The target was the copper insertion chaperone and transporter component from Actinomycetota.

Target sequence: MSTLDFTVSGMTCQHCVASVTEEVTELPGVSEVDVDLATGRLHVVGEVTAEQVQAAVAEAGSYTAQPA

Starting nanobody, numbered sequentially along the chain: EVQVVESGGGLVQPGGSLRLSCAASGFASSWVILDIGWYRQAPGNQHERVAIIRDDGSTDYPDSVKGRFTISRDNAKNTGYLQMNSLKSEDTAVYYCATFFELSEDRYRMYWGQGTQVTVSS

Co-folded model of the target and the binder:
Amino acid sequence: MSTLDFTVSGMTCQHCVASVTEEVTELPGVSEVDVDLATGRLHVVGEVTAEQVQAAVAEAGSYTAQPA
Amino acid sequence: EVQVVESGGGLVQPGGSLRLSCAASGFASSWVILDIGWYRQAPGNQHERVAIIRDDGSTDYPDSVKGRFTISRDNAKNTGYLQMNSLKSEDTAVYYCATFFELSEDRYRMYWGQGTQVTVSS
Repeated sequence: MSTLDFTVSGMTCQHCVASVTEEVTELPGVSEVDVDLATGRLHVVGEVTAEQVQAAVAEAGSYTAQPA
Repeated sequence: EVQVVESGGGLVQPGGSLRLSCAASGFASSWVILDIGWYRQAPGNQHERVAIIRDDGSTDYPDSVKGRFTISRDNAKNTGYLQMNSLKSEDTAVYYCATFFELSEDRYRMYWGQGTQVTVSS
């Protein structure tokens, strides 16, 4: 079980957050996804790697996750 | 504690129908349910979103279920529904509901349940 934090570039609205959250939640092993849109922070709890989360964020659109 | 609970799964014949329910509870009254989504996973496959309904009532479906599945919500009951018609064997999967919350301005969280089994078999 890992707790991972990222700064996500390109999230500007609720729909952006919904898209990112959806892709990350679909990763096998994710238990919790929490987003603070004002800061661009993405908090992920689960049995996942930073690379898996970064790939999922990229799948959601023109977003880039950098480990915080 | 926040809970999202699916119900309504079961065994049906091809061409049959099922209606799934997704009840959310245990969240603070200040939270807003923005989206309710249905996902499915068959053994050996990745999760596939099969429906989403947003707080403005708009919906979206992938081509694999479009015209056969209908999502709706009852905001007074904090419950989402998935009507599945014309079921096929390839619809056999565990169906999960995910509920997307706004906790406060710019703060969001998603919860999902433990799933309900749908089996389409002759």

All structures and effects on binding here are a prediction model's presumably sensible estimates, and none was measured.

## Mutant 1: R107K

R107K, in the binder's CDR3 loop, ranked about the same as the starting design and was not kept. Arg107 had formed a salt bridge with the target's Asp34 and rested against Asp36, while lysine bridged to Asp36 instead. The binder's Arg49 also gained a backbone hydrogen bond with target Glu26. Either positive side chain seemed to suit this acidic strand.

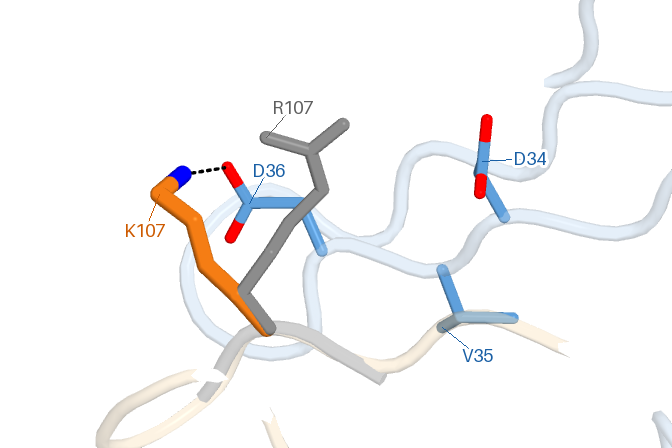
R107K up close, with the old side chain in gray, the new one in orange, and the target's Asp34, Val35 and Asp36 in blue. Only one of the repeated predictions is pictured each time, with dashes for its possible hydrogen bonds; a bond that most other predictions lack is treated as absent in the text.

## Mutant 2: F100Y

F100Y, also in CDR3, gave a poorer predicted binder than the start. Phe100 had lain against Val17, Ala18 and Thr21 on a target helix, but the tyrosine mutant could not be placed with confidence. A hydroxyl group may have been hard to accommodate on this largely nonpolar patch.

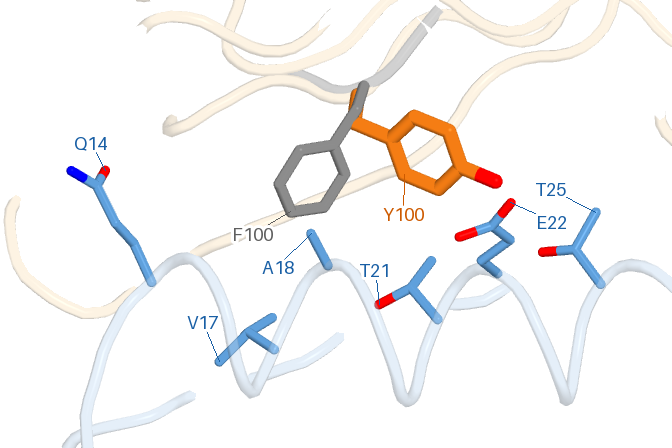
F100Y beside target residues including Val17, Ala18 and Thr21.

## Mutant 3: D106S

The CDR3 edit D106S left the ranking essentially unchanged and was set aside. Serine kept the backbone hydrogen bond to target Leu37 and the contact with Ala38, but no longer packed against Leu37. Elsewhere, binder Met110 reached target Glu32. A bond between backbones needs no particular side chain, which may explain the tolerance.

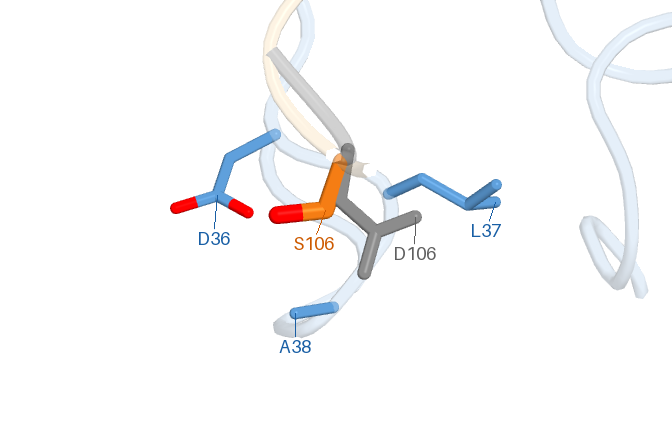
D106S with the target's Asp36, Leu37 and Ala38.

## Mutant 4: Y108R

With Y108R in CDR3, the nanobody was expected to be a weaker binder than the start. Tyr108 had nestled against the target's Gln14, Val17 and Leu37, its backbone hydrogen-bonded to that of Val35. Arginine gave no reliable binding arrangement, perhaps because a flexible, charged chain was a poor substitute for a flat ring.

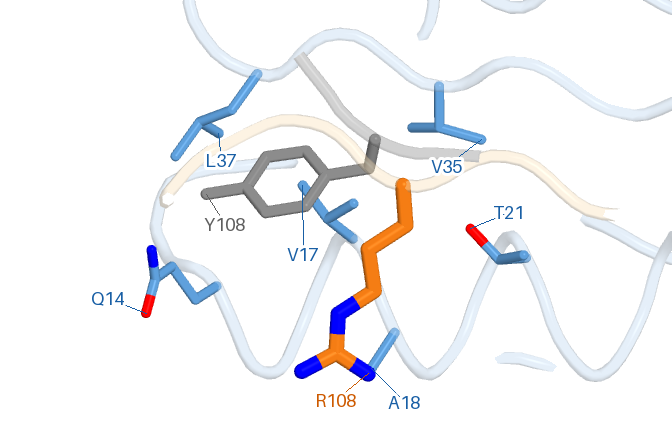
Y108R among target residues including Gln14, Val17, Val35 and Leu37.

## Mutant 5: Y108D

Y108D ranked worse than the start too. How this mutant sat on the target was uncertain. Aspartate is short and costly to remove from water, so it probably could not cover the target's Val17 and Leu37 as tyrosine had.

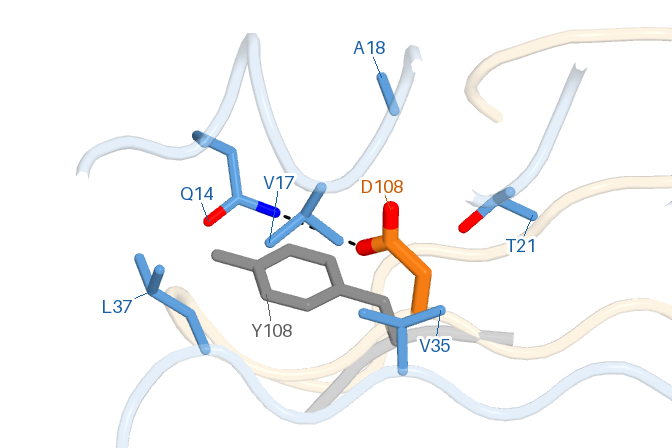
Y108D, with the target's Gln14, Val17 and Leu37 among the residues drawn.

## Mutant 6: R54Q

In CDR2, R54Q made no appreciable difference to the ranking, so the start remained the best design so far. Arg54 had no consistent partner on the target in that design, and glutamine only grazed the target's His15. There was apparently little to lose or gain in this setting.

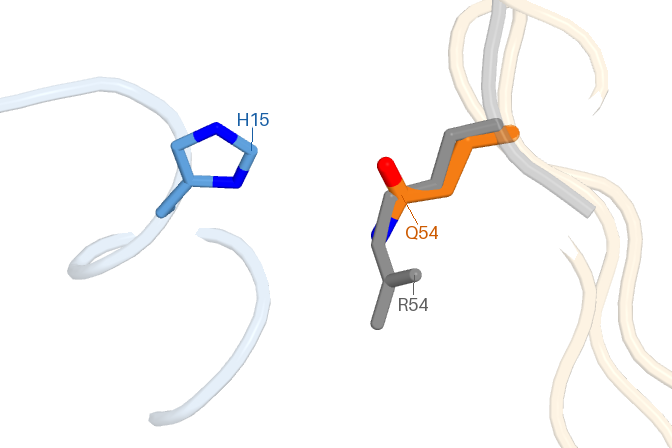
R54Q and the target's His15.

## Mutant 7: M110L

M110L, in CDR3, produced a better predicted binder and became the best design so far. Methionine had touched target Thr21. Leucine kept that contact, reached Thr25 and formed a backbone hydrogen bond with Val33, while binder Arg49 settled against target Glu26. Leucine's compact, less flexible shape plausibly fitted well between the target's helix and strand.

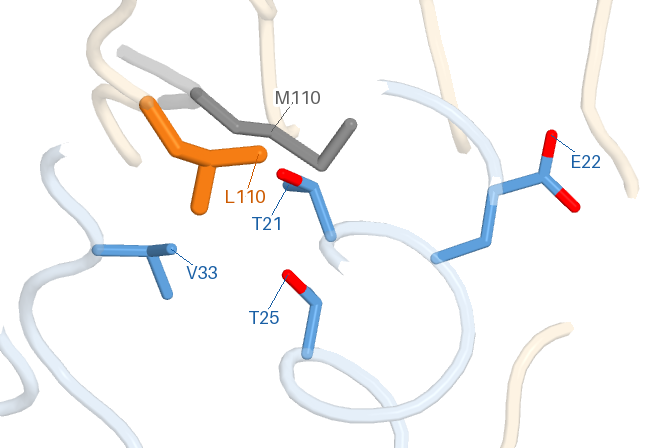
M110L with the target's Thr21, Glu22, Thr25 and Val33.

## Mutant 8: E102R

Adding E102R in CDR3 made the design rank far better, and it was carried forward with M110L. Glutamate had only brushed target Gln14, whereas arginine hydrogen-bonded to it. Binder Arg49 gained packing against target Glu22, as did binder Leu110 against target Val33, though binder Asp106 lost its packing on target Leu37. Replacing a negative charge with a positive one may also have suited this acidic target.

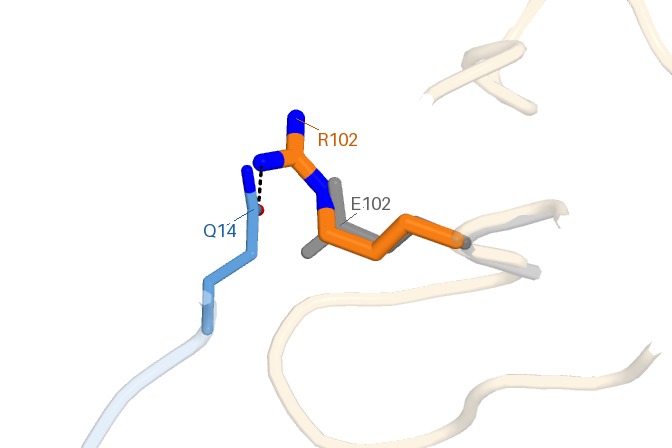
E102R next to the target's Gln14.

## Mutant 9: L110I

L110I ranked far worse than the best design so far. Isoleucine preserved the packing and backbone bond with target Val33 but touched Thr21 in place of Thr25. In the binder's framework, His47 lost a hydrogen bond to the backbone of target Glu26, and Arg49 stopped packing against Glu22 and Glu26. Branching closer to the backbone may have shifted how the binder met the helix.

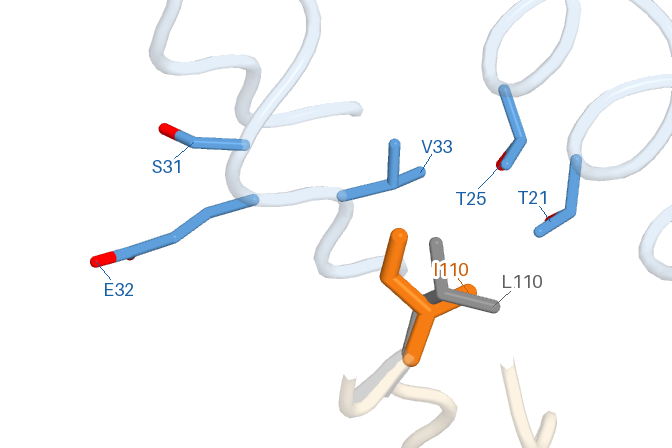
L110I near target residues including Thr21, Thr25 and Val33.

## Mutant 10: Y108N

A far poorer predicted binder came from Y108N. Where tyrosine had covered the target's Gln14, Val17 and Leu37, asparagine yielded no trustworthy placement. Since asparagine is neutral, unwanted charge was unlikely to be the whole problem at this position, and the missing ring was a likelier common cause.

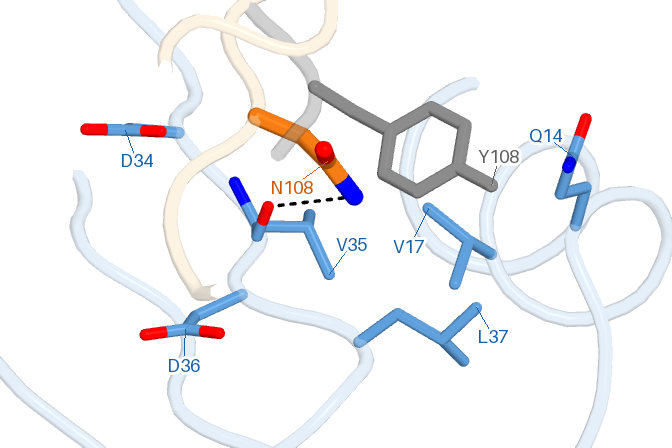
Y108N shown with target residues including Gln14, Val17, Val35 and Leu37.

## Mutant 11: Y108F

Y108F ranked about level with the best design so far, which kept its tyrosine. Phenylalanine retained tyrosine's contacts and added packing against target Val35. Binder Asp106 regained its packing on target Leu37, while binder His47 lost its bond to target Glu26 and binder Phe100 left target Val17. The ring appeared to matter much more than the hydroxyl.

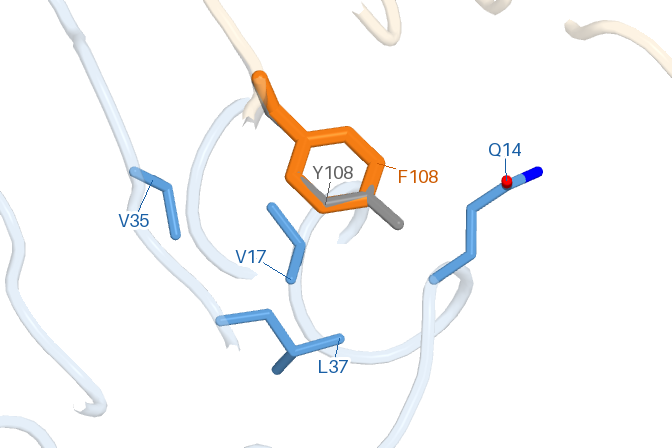
Y108F with the target's Gln14, Val17, Val35 and Leu37.

## Mutant 12: R54H

The R54H mutant was expected to be a much weaker binder. Unlike in the starting design, Arg54 by now formed a salt bridge with target Glu22, which histidine scarcely reached. The binder's Asp60 ended up near that glutamate, a likely source of repulsion. Binder Asp55 also lost a hydrogen bond to target Gln14, and binder Leu110 its packing against target Val33.

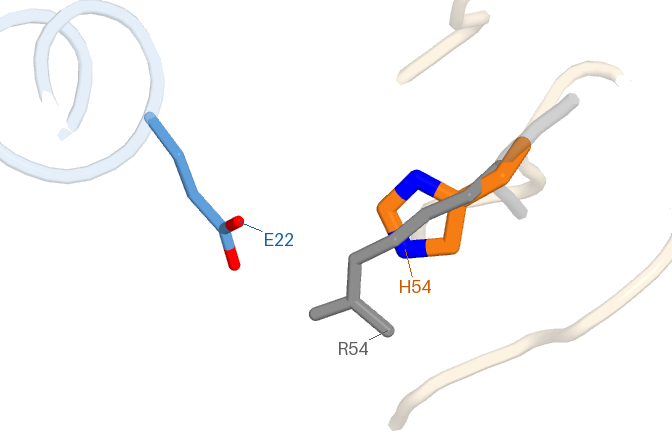
R54H and the target's Glu22.

## Mutant 13: F100L

F100L ranked better, joining M110L and E102R in the best design so far. Leucine stayed against the target's Ala18 and Thr21 but gave up Val17. Hydrogen bonds from binder His47 to target Glu26 and from binder Asp55 to target Gln14 disappeared as well. These losses did not explain the improvement, though a smaller nonpolar side chain may have sat more comfortably on the helix.

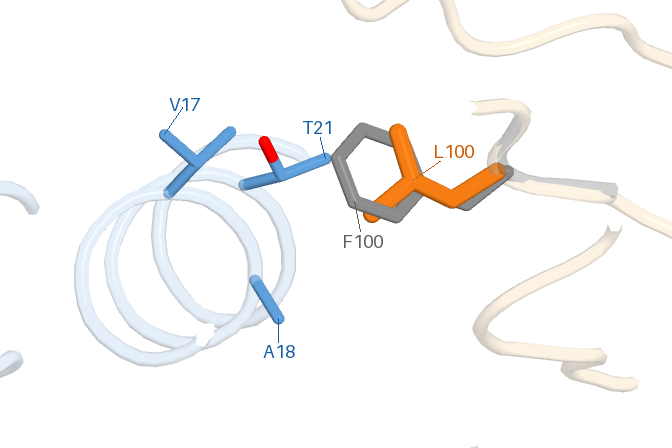
F100L beside the target's Val17, Ala18 and Thr21.

## Mutant 14: L100G

L100G turned that design into a far poorer predicted binder. Glycine removed the side chain that had covered target Ala18 and Thr21, and no dependable arrangement of the complex emerged. An unfilled gap, a floppier CDR3 or both could have been responsible.

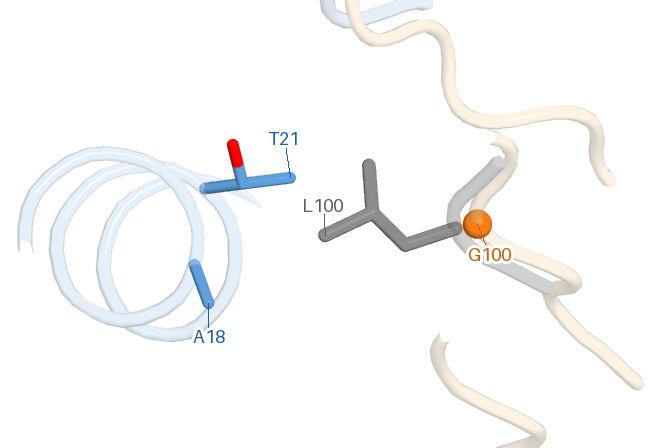
L100G with the target's Ala18 and Thr21.

## Mutant 15: R54N

With R54N, the design ranked far worse. The salt bridge to target Glu22 vanished, and asparagine found no lasting contact. Binder His47 gained contacts with target Glu26, binder Tyr108 packed against target Val35, and binder Asp35 no longer sat close to Glu22, but these changes did not compensate. Arginine's reach and charge seemed valuable once it had a partner.

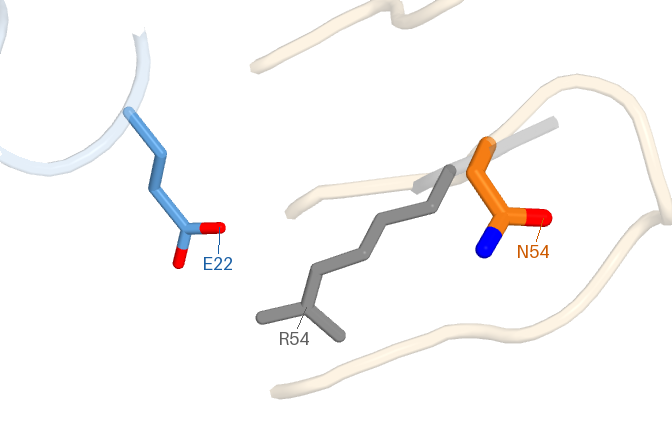
R54N shown with the target's Glu22.

## Mutant 16: L110F

L110F was expected to make a much weaker binder. Phenylalanine still touched target Thr21 and Thr25 and kept the backbone bond to Val33, but lost the packing against that valine. Binder Tyr39 gained a hydrogen bond to target Thr25, while the binder's Arg49 and Leu100 lost packing against target Glu22 and Thr21, respectively. The ring was probably too bulky for this space.

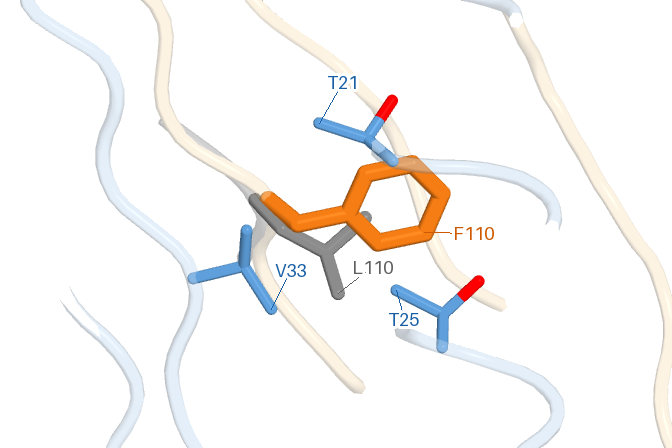
L110F among the target's Thr21, Thr25 and Val33.

## Mutant 17: Y108L

Y108L ranked far below the best design so far. With tyrosine gone from its seat on target Gln14, Val17 and Leu37, the binder's position became uncertain. Being hydrophobic was apparently not enough here, which again pointed to a need for a broad aromatic face.

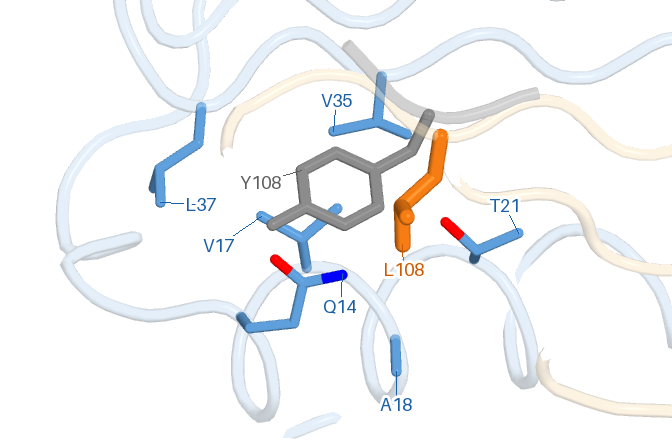
Y108L alongside target residues including Gln14, Val17 and Leu37.

## Mutant 18: L100I

The edit L100I gave a much poorer predicted binder. Isoleucine touched target Thr21 and Glu22 rather than Ala18 and Thr21. The binder's Asp35 and Asp106 gained packing, but its Leu34 left target Gln14, its His47 lost a bond to the backbone of target Thr25, and its Arg49 lost packing against target Glu22. As at position 110, an earlier branch in the side chain seemed to disturb the wider interface.

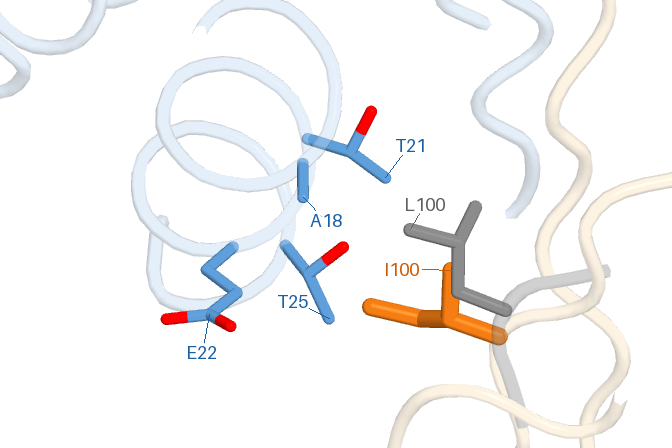
L100I with the target's Ala18, Thr21, Glu22 and Thr25.

## Mutant 19: L110M

L110M, which restored the starting residue, ranked worse, so leucine stayed. Methionine touched the same target residues, Thr21, Thr25 and Val33, and kept the backbone bond, so the contacts did not account for the drop. Its more flexible chain may have cost more to hold in place.

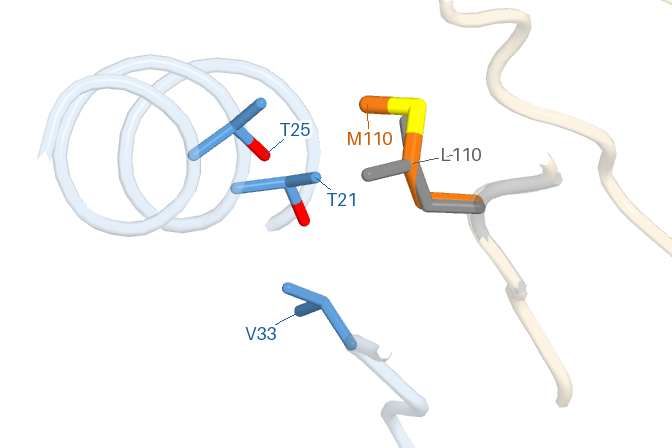
L110M beside the target's Thr21, Thr25 and Val33.

## What this target wants from a binder

The best design overall was F100L/E102R/M110L, which ranked far better than the start and had a confidently predicted interface.

Final sequence: EVQVVESGGGLVQPGGSLRLSCAASGFASSWVILDIGWYRQAPGNQHERVAIIRDDGSTDYPDSVKGRFTISRDNAKNTGYLQMNSLKSEDTAVYYCATLFRLSEDRYRLYWGQGTQVTVSS

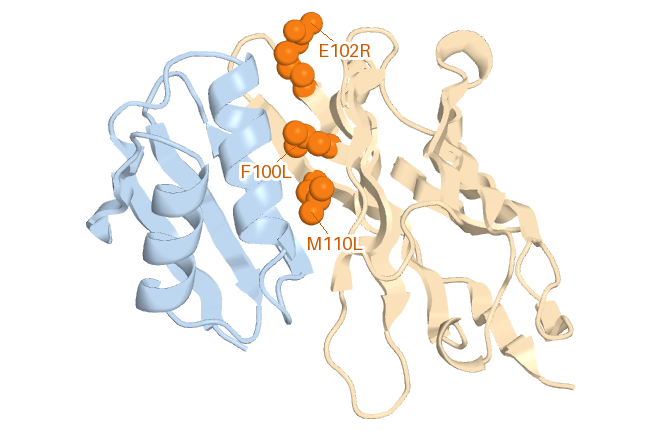
The whole final complex, with the target in pale blue, the binder in pale orange and the side chains that differ from the start as orange spheres.

The predictions favored a CDR3 that ran along the target's strand and adjoining loop, with binder positions 106, 108 and 110 making backbone hydrogen bonds to target Leu37, Val35 and Val33. The side chains facing the helix needed particular shapes. Position 108 called for an aromatic ring, tyrosine or phenylalanine, over target Gln14, Val17 and Leu37. Leucine did best of the residues tried at both 100, against target Ala18 and Thr21, and 110, against target Thr21, Thr25 and Val33.

Around this core, the predictions favored positive side chains. The binder's Arg102 hydrogen-bonded to target Gln14, its Arg54 paired with target Glu22, and either arginine or lysine at 107 met the strand's aspartates. Binder Arg49 bridged to target Glu22 and Glu26, and binder Arg109 to target Asp34, although neither arginine was varied. Position 106 accepted serine as readily as aspartate.

The predictions disfavored nonaromatic residues at 108, glycine, isoleucine or tyrosine at 100, and isoleucine, phenylalanine or, less severely, methionine at 110. They also argued against shorter, neutral residues at 54 once its salt bridge had formed, even though that position had looked tolerant in the starting design.